# Mutating a nanobody against a DnaJ domain protein

Our starting design is a nanobody with no settled way of sitting on its target, a heat shock protein DnaJ domain protein: the model cannot place it with confidence. All the structures and effects described here are predictions, and real binding may differ.

Target: MQQKKLSPENVYKASRILDLGERASLADIKNRYRKLIKSWHPDKCNDKPEQCREKTKEITWAYEIIVSYCNNYLYSFKKDDIVNNLPVDIQMKERWKKQFMDGHFSL

Starting nanobody: QVQLQESGGGLVQPGGSLRLSCAASGSISGAIIIGWYRQAPGKQREPVAISYFGLDPEYAEPVKGRFTISRDNAQNKVYLQMNSLKPEDTAVYYCWLDSDDEPAPSWGQGTQVTVSS

Computed backbone of the complex, before any changes:
């Protein structure tokens, strides 16, 4: 698994190896990678050193693919897309501002 | 197979500092895991500092805040900066790496660190 080819097949395979959901932040991806790579460290694979070494290679390959995917991702800067991709607390604040400014506040 | 050789060990007083170096015979830029282990007399070898590709280093609890692992890919060296040394840090220190390019992990031969008042 030495070739770091950015392809739909490799990105999907890498996402399954890291057990990522359909959506994940960069922080989530790094945290998942950290948990996986540490769980397969040779010191924690008492009877199966070759299996753990192969797992760490696989997990590292997957992480490199996902990082490449993220670094080449084309973000949308359309106004509506920006709001929908902000953190939830900021999205809620923006929706509240819009509702209030539209003047349909009922007492 | 990459060959590793540690240096920088020695005798130091409590509260002192040492910097261990690990010279590699080849490139370390492909290393997946780089680590320092130690073995005190009559004890099992234990991890001290571990650096995984793409992550911040992790340290054993007794050395957190006192020890720092680092590397210099241009010089093919791995370092362990040890500050505020205590008698319980006395051990043989080994560097270790696992590279995607190698058939097996590499161990250094070890360097003695003795902390004595």
């Amino acid at each position: 698994m030495q070739q770091k080819k950015l392809s739909p097949e490799n990105v999907y395979k890498a996402s399954r190896i890291l057990d990522l959901g359909e959506r994940a932040s960069l922080a989530d991806i790094k945290n998942r990678y950290r948990k996986l790579i540490k769980s397969w460290h040779p010191d924690k694979c008492n009877d199966k050193p070759e299996q753990c070494r192969e797992k760490t290679k696989e997990i590292t390959w997957a992480y490199e693919i996902i990082v490449s995917y993220c670094n080449n991702y084309l973000y949308s800067f359309k106004k509506d897309d920006i709001v929908n991709n902000l953190p939830v607390d900021i999205q809620m604040k923006e929706r509240w501002k819009k509702q209030f400014m539209d003047g349909h506040f009922s007492l | 197979q990459v060959q590793l050789q540690e240096s920088g060990g020695g005798l130091v007083q409590p509260g002192g500092s040492l910097r261990l170096s690990c010279a590699a015979s080849g490139s370390i830029s492909g290393a997946i895991i780089i680590g320092w282990y130690r073995q005190a007399p009559g004890k099992q070898r234990e991890p001290v500092a571990i650096s995984y590709f793409g992550l911040d280093p992790e340290y054993a609890e007794p050395v957190k805040g006192r020890f720092t692992i680092s590397r210099d890919n241009a010089q093919n060296k791995v370092y362990l900066q040890m500050n505020s040394l205590k008698p319980e840090d006395t051990a043989v220190y080994y560097c270790w790496l696992d590279s995607d390019d190698e058939p097996a992990p590499s161990w250094g031969q070890g360097t003695q660190v003795t902390v004595s008042s």

Residues are numbered sequentially along each chain, without an antibody numbering scheme. Each variant is made from the best design so far, the current lead, and compared with it.

## E58G

Glu58 sits in the nanobody's CDR2 loop and has no dependable contacts in the starting design. If the binder takes on E58G, its engagement with the target is predicted to be impaired.

The variant has no reliable placement either, so contacts cannot explain the decline. Glu58 stays.

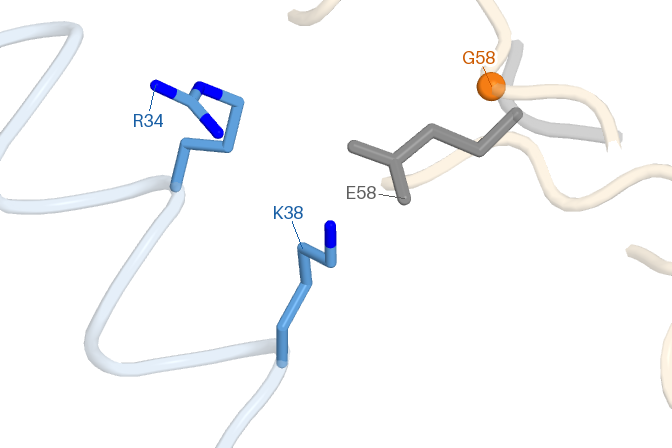
E58G near target Arg34 and Lys38, with the old side chain in gray, the new one in orange and target residues in blue. Throughout, dashed lines are the polar contacts of just the one model drawn; only those that persist from model to model count as bonds in the text.

## L55D

Leu55, also in CDR2 and without known partners, becomes a negatively charged aspartate. The predicted outcome for binding is a decline.

The nanobody still finds no clear position, leaving the cause unknown, and the mutation is dropped.

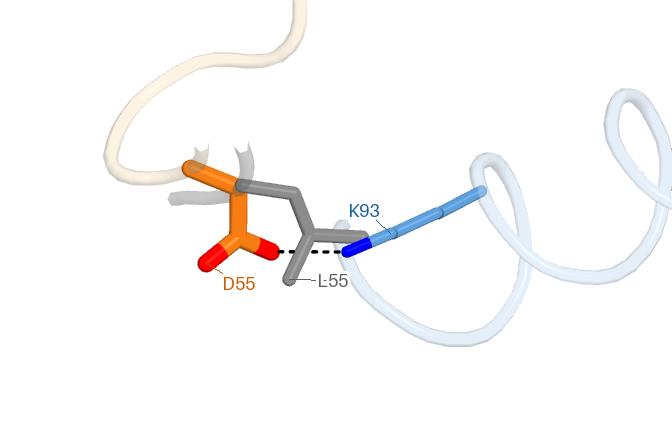
L55D near target Lys93, with the old binder laid onto the new pose.

## L55Q

The same leucine now gives way to glutamine, which is polar but neutral. When L55Q is introduced into the current lead, modelled binding is weakened.

Again there is no trustworthy interface to inspect. Two polar replacements have lost ground, hinting that the position prefers a hydrophobic side chain. Leu55 remains.

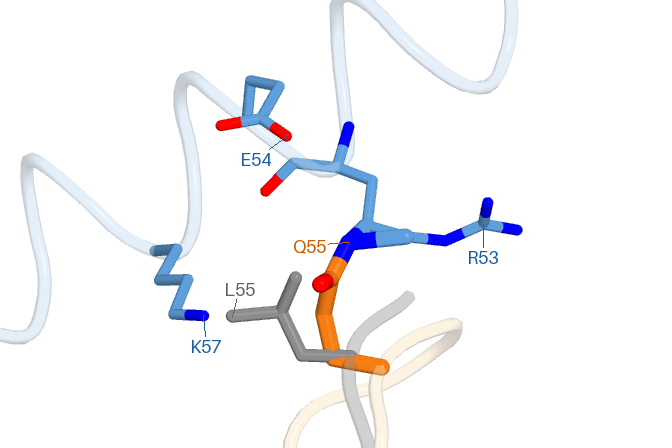
L55Q near target Arg53, Glu54 and Lys57, with the old binder laid onto the new pose.

## D98L

Asp98, in CDR3, has no contacts we can assign. Leucine is similar in shape but uncharged and hydrophobic. With D98L, the binder is expected to grip the target better.

A credible pose emerges, with Leu98 resting against the target's Arg53 and Thr56. Leucine probably suits the nonpolar parts of these side chains, where burying an aspartate would mean stripping water from a charge. This variant becomes the current lead.

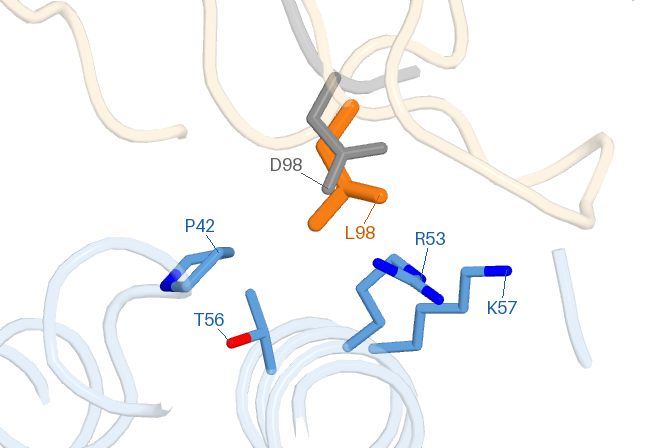
D98L with target Pro42, Arg53, Thr56 and Lys57.

## I33F

In CDR1, Ile33 lies against the target's His41 and Thr56. According to the prediction, the I33F variant binds far worse than the current lead.

The model can no longer place the nanobody confidently. An aromatic ring may be too bulky for the space isoleucine fills, so Ile33 stays.

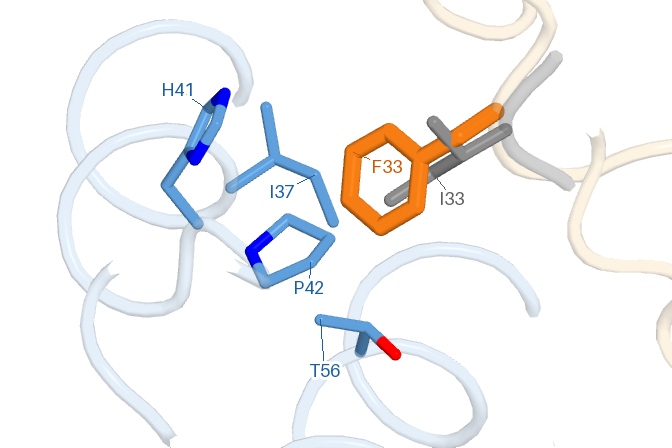
I33F with target Ile37, His41, Pro42 and Thr56.

## D100M

Asp100 in CDR3 only grazes the target's Lys57. If the binder takes on D100M, its predicted engagement is enhanced.

Met100 lies along Lys57 and reaches the target's Thr60. A lysine nearby might seem to call for an acid, but much of lysine is a hydrocarbon chain, which flexible methionine probably covers better than a short aspartate. D100M joins D98L in the current lead.

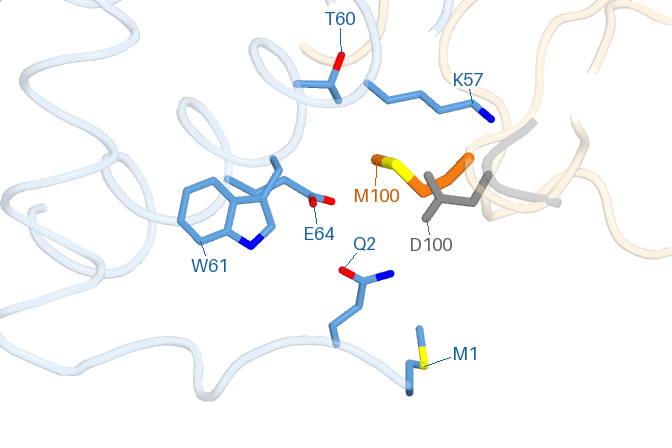
D100M with target Lys57, Thr60, Trp61 and Glu64.

## L55Y

In the current lead, Leu55 nestles against the target's Lys30, Tyr33 and Arg34. We swap it for tyrosine, and the computed outcome is a steep decline in binding.

No convincing pose survives. Tyrosine is both larger and more polar than leucine, and either property could spoil the fit. The mutation is discarded.

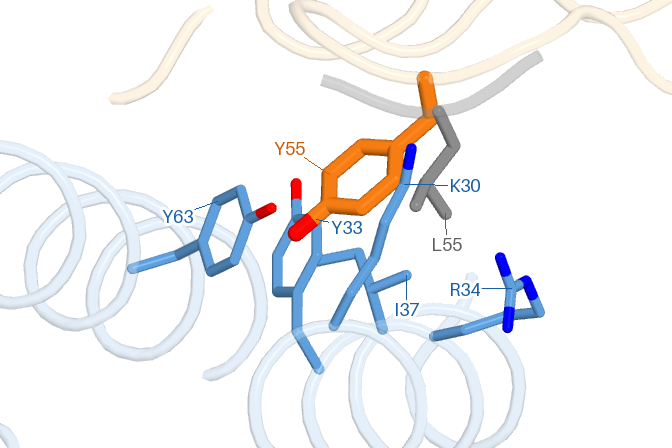
L55Y laid onto the earlier design's pose, with target Lys30, Tyr33, Arg34, Ile37 and Tyr63.

## P103D

Pro103 in CDR3 makes a backbone hydrogen bond to the target's Arg53. When P103D is introduced, predicted binding is essentially unchanged.

Asp103 keeps the same bond and adds no other contact. An interaction made through the backbone can outlast a change of side chain, which likely explains the tolerance. The current lead keeps proline.

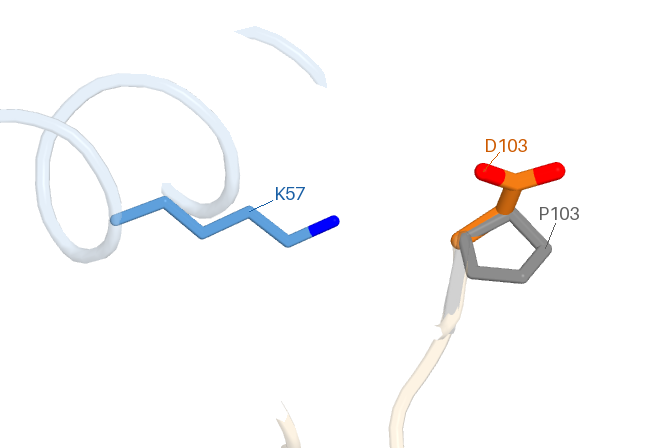
P103D with target Lys57.

## F53P

The nanobody's Phe53, in CDR2, hydrogen bonds through its backbone to the target's Tyr33 and leans on Thr60, Tyr63 and Glu64. With F53P, the modelled grip is much worse.

The placement becomes uncertain. Proline has little reach, restricts the loop's shape and lacks a backbone NH, any of which might disrupt these contacts. It is not kept.

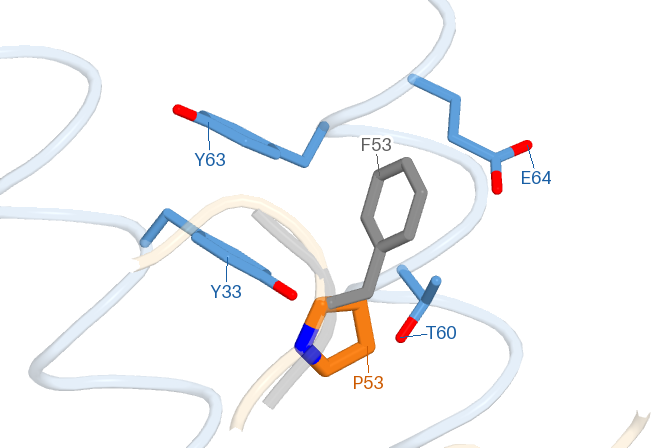
F53P with target Tyr33, Thr60, Tyr63 and Glu64.

## F53K

The same phenylalanine, with its ring against the target's Thr60, Tyr63 and Glu64, now becomes lysine. According to the prediction, the F53K variant binds better than the current lead.

Lys53 preserves the backbone bond to target Tyr33 and forms a salt bridge with Glu64. The pose also shifts. The nanobody's framework Tyr37 moves from target Asp43 to Pro42, and its Trp96 picks up Cys45. Meanwhile, its Ile32 loses target Thr60 and its Tyr52 loses His41.

Pairing the glutamate with a positive charge plausibly helps, though the new seating may matter as much. F53K is carried forward.

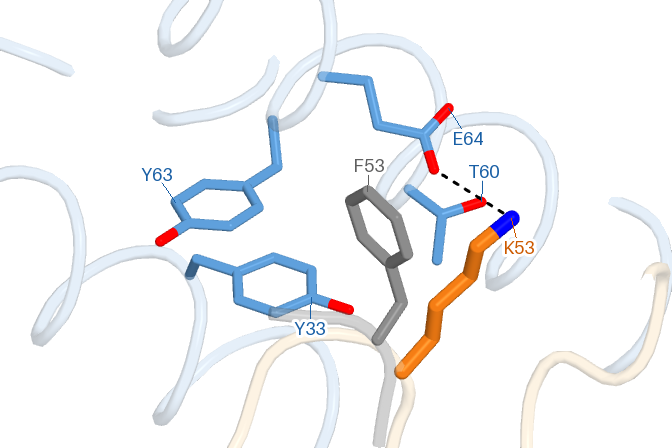
F53K with target Tyr33, Thr60, Tyr63 and Glu64.

## L55D on the F53K background

Leu55 still touches the target's Lys30, Tyr33 and Arg34, two of them positively charged. If the binder takes on L55D now, its engagement is expected to be severely impaired.

The model loses any clear pose. Despite its charges, this patch seems to want a hydrophobic partner for the tyrosine ring and the stems of the lysine and arginine. Leucine is retained.

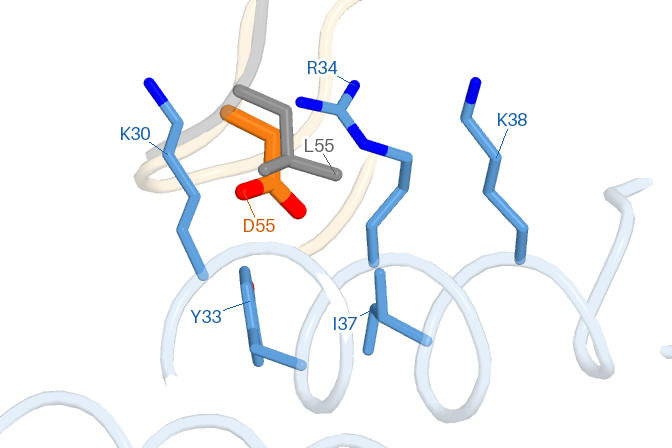
L55D laid onto the earlier design's pose, with target Lys30, Tyr33, Arg34, Ile37 and Lys38.

## G54L

Gly54 sits between two contacting CDR2 residues but has no lasting contact of its own. It is changed to leucine, and the predicted outcome is a large drop in binding.

The variant cannot be placed reliably, and no lost glycine contact accounts for that. The loop may need a backbone shape that favors glycine, or there may be no room for a side chain. Gly54 stays.

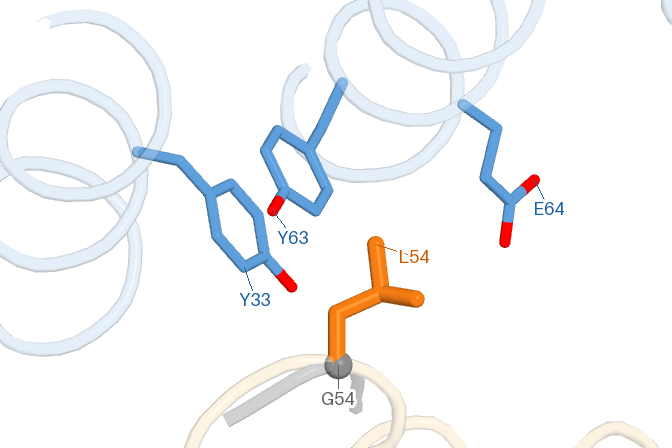
G54L laid onto the earlier design's pose, with target Tyr33, Tyr63 and Glu64.

## K53R

The nanobody's Lys53 holds the backbone bond to target Tyr33 and the salt bridge to Glu64. When K53R is introduced, keeping the positive charge, computed binding is greatly weakened.

Arginine retains both interactions and also touches target Thr60, but the pose moves. The nanobody's Ile32, Ile33 and Leu98 gain contacts with target Thr60, Thr56 and Arg53, respectively. Its Tyr37 and Trp96 lose Pro42 and Cys45, the very contacts that arrived with F53K.

The local contacts do not explain the decline. Perhaps the bulkier tip of arginine pushes the nanobody into a poorer orientation. The current lead keeps lysine.

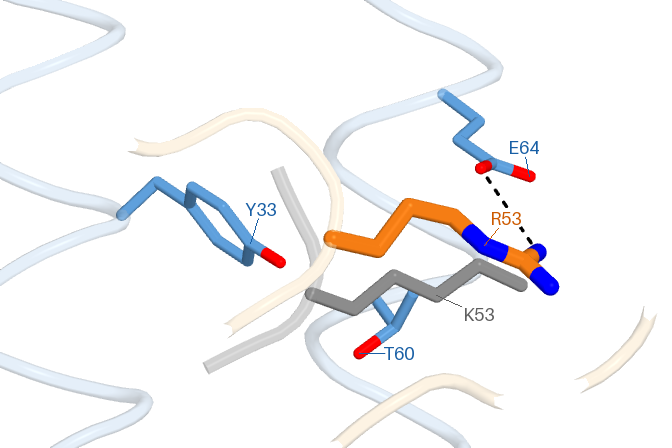
K53R with target Tyr33, Thr60 and Glu64.

## I32H

Ile32 in CDR1 fits against the target's Ile37, Thr56 and Lys57. With I32H, the binder is predicted to grip much less well.

No dependable pose remains. A flat, polar histidine is probably a poor match for this largely nonpolar spot, and the mutation is set aside.

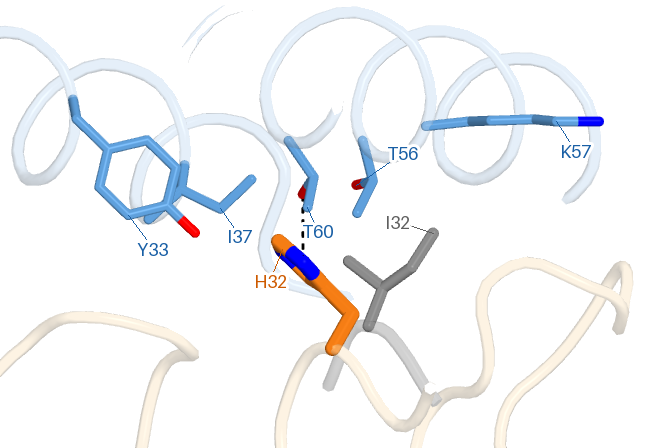
I32H with target Tyr33, Ile37, Thr56, Lys57 and Thr60.

## L98D

Leu98 now rests on the target's Cys52 and Thr56, and L98D restores the starting residue. According to the prediction, this variant binds far worse than the current lead.

The nanobody is once again without a settled position. Even with D100M and F53K present, the interface appears to depend on hydrophobic packing here, so Leu98 stays.

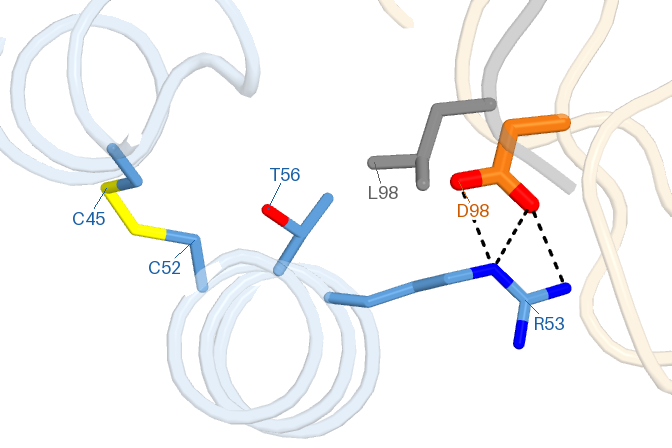
L98D with target Cys45, Cys52, Arg53 and Thr56.

## A104P

Ala104 in CDR3 makes no consistent contact with the target. If the binder takes on A104P, its engagement is predicted to be enhanced.

Pro104 tucks against the target's Cys45, Pro49 and Cys52. Its ring offers more nonpolar surface to this hydrophobic cluster and may also steady the loop. A104P enters the current lead.

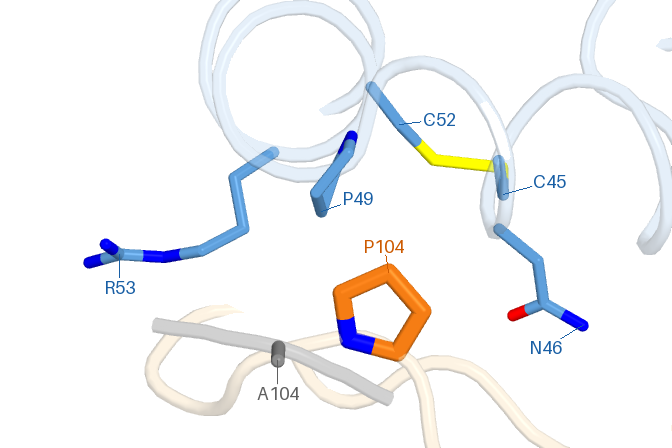
A104P with target Cys45, Asn46, Pro49, Cys52 and Arg53.

## I32L

Ile32, currently touching the target's Ile37 and Thr56, is replaced by its isomer leucine. The expected outcome for binding is no real change.

Leu32 keeps target Thr56 and trades Ile37 for Lys57 and Thr60. Taken with the histidine result, this suggests that aliphatic character matters more here than exact branching. The current lead keeps isoleucine.

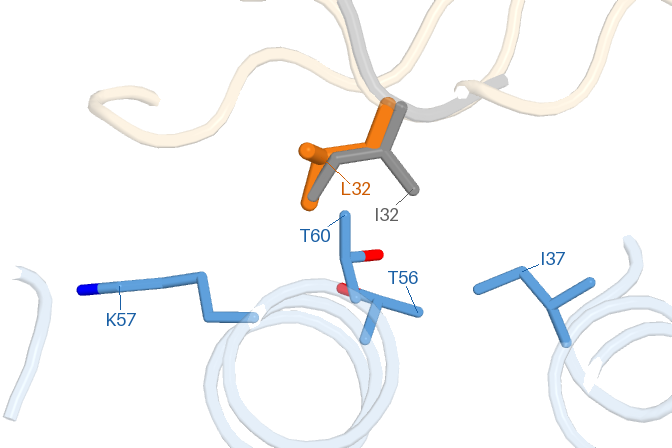
I32L with target Ile37, Thr56, Lys57 and Thr60.

## L55I

Leu55, against the target's Lys30, Tyr33 and Arg34, undergoes the opposite swap. When L55I is introduced, predicted binding is weakened.

Ile55 keeps all three partners and adds the target's Tyr63, so the contacts alone do not explain the loss. Branching closer to the backbone may fit the patch or the loop less comfortably. Leu55 stays.

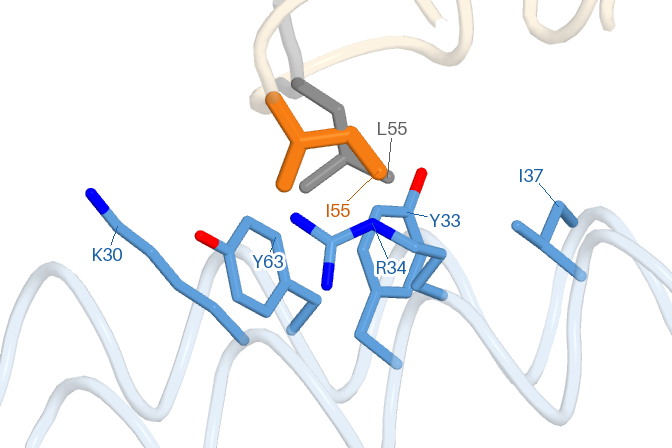
L55I with target Lys30, Tyr33, Arg34, Ile37 and Tyr63.

## The resulting design

The best design carries F53K, D98L, D100M and A104P. It is predicted to bind far better than the starting nanobody, although confidence in its modelled interface is only moderate.

Final nanobody: QVQLQESGGGLVQPGGSLRLSCAASGSISGAIIIGWYRQAPGKQREPVAISYKGLDPEYAEPVKGRFTISRDNAQNKVYLQMNSLKPEDTAVYYCWLLSMDEPPPSWGQGTQVTVSS

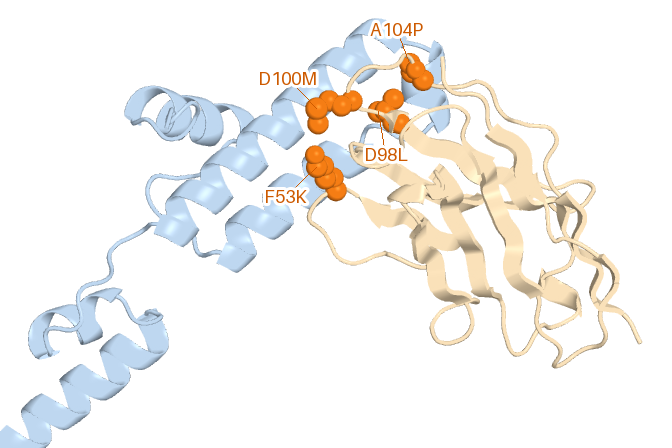
The final complex, with the target in pale blue, the binder in pale orange and side chains that differ from the start as orange spheres.

## What this target wants

The predictions favor a binder that covers a mostly helical surface with hydrophobic side chains, supported by a few salt bridges. In CDR3, that means leucine at 98 against target Cys52 and Thr56, methionine at 100 along Lys57, and proline at 104 against Cys45, Pro49 and Cys52. In CDR1, position 32 takes isoleucine or leucine beside target Thr56.

In CDR2, they favor lysine at 53, bonding to target Tyr33 through its backbone and pairing with Glu64, followed by glycine at 54. At 55, leucine against target Lys30, Tyr33 and Arg34 outdoes every replacement tried.

The nanobody's Glu58 adds salt bridges to target Arg34 and Lys38, and its Asp101 adds one to Lys57. Its Tyr37, Trp96 and Trp107 gather around target Pro42, while its Tyr52 covers Ile37 and Lys38. Of these supporting residues, only Glu58 is tested, and only before a clear pose exists.

The predictions argue against aspartate at binder positions 55, 98 and 100, even with positive target residues close by. They also disfavor histidine at 32, extra bulk at 33, 54 or 55, and proline or arginine at 53. At 53 and 55, even a conservative swap that keeps the local contacts can lower predicted binding.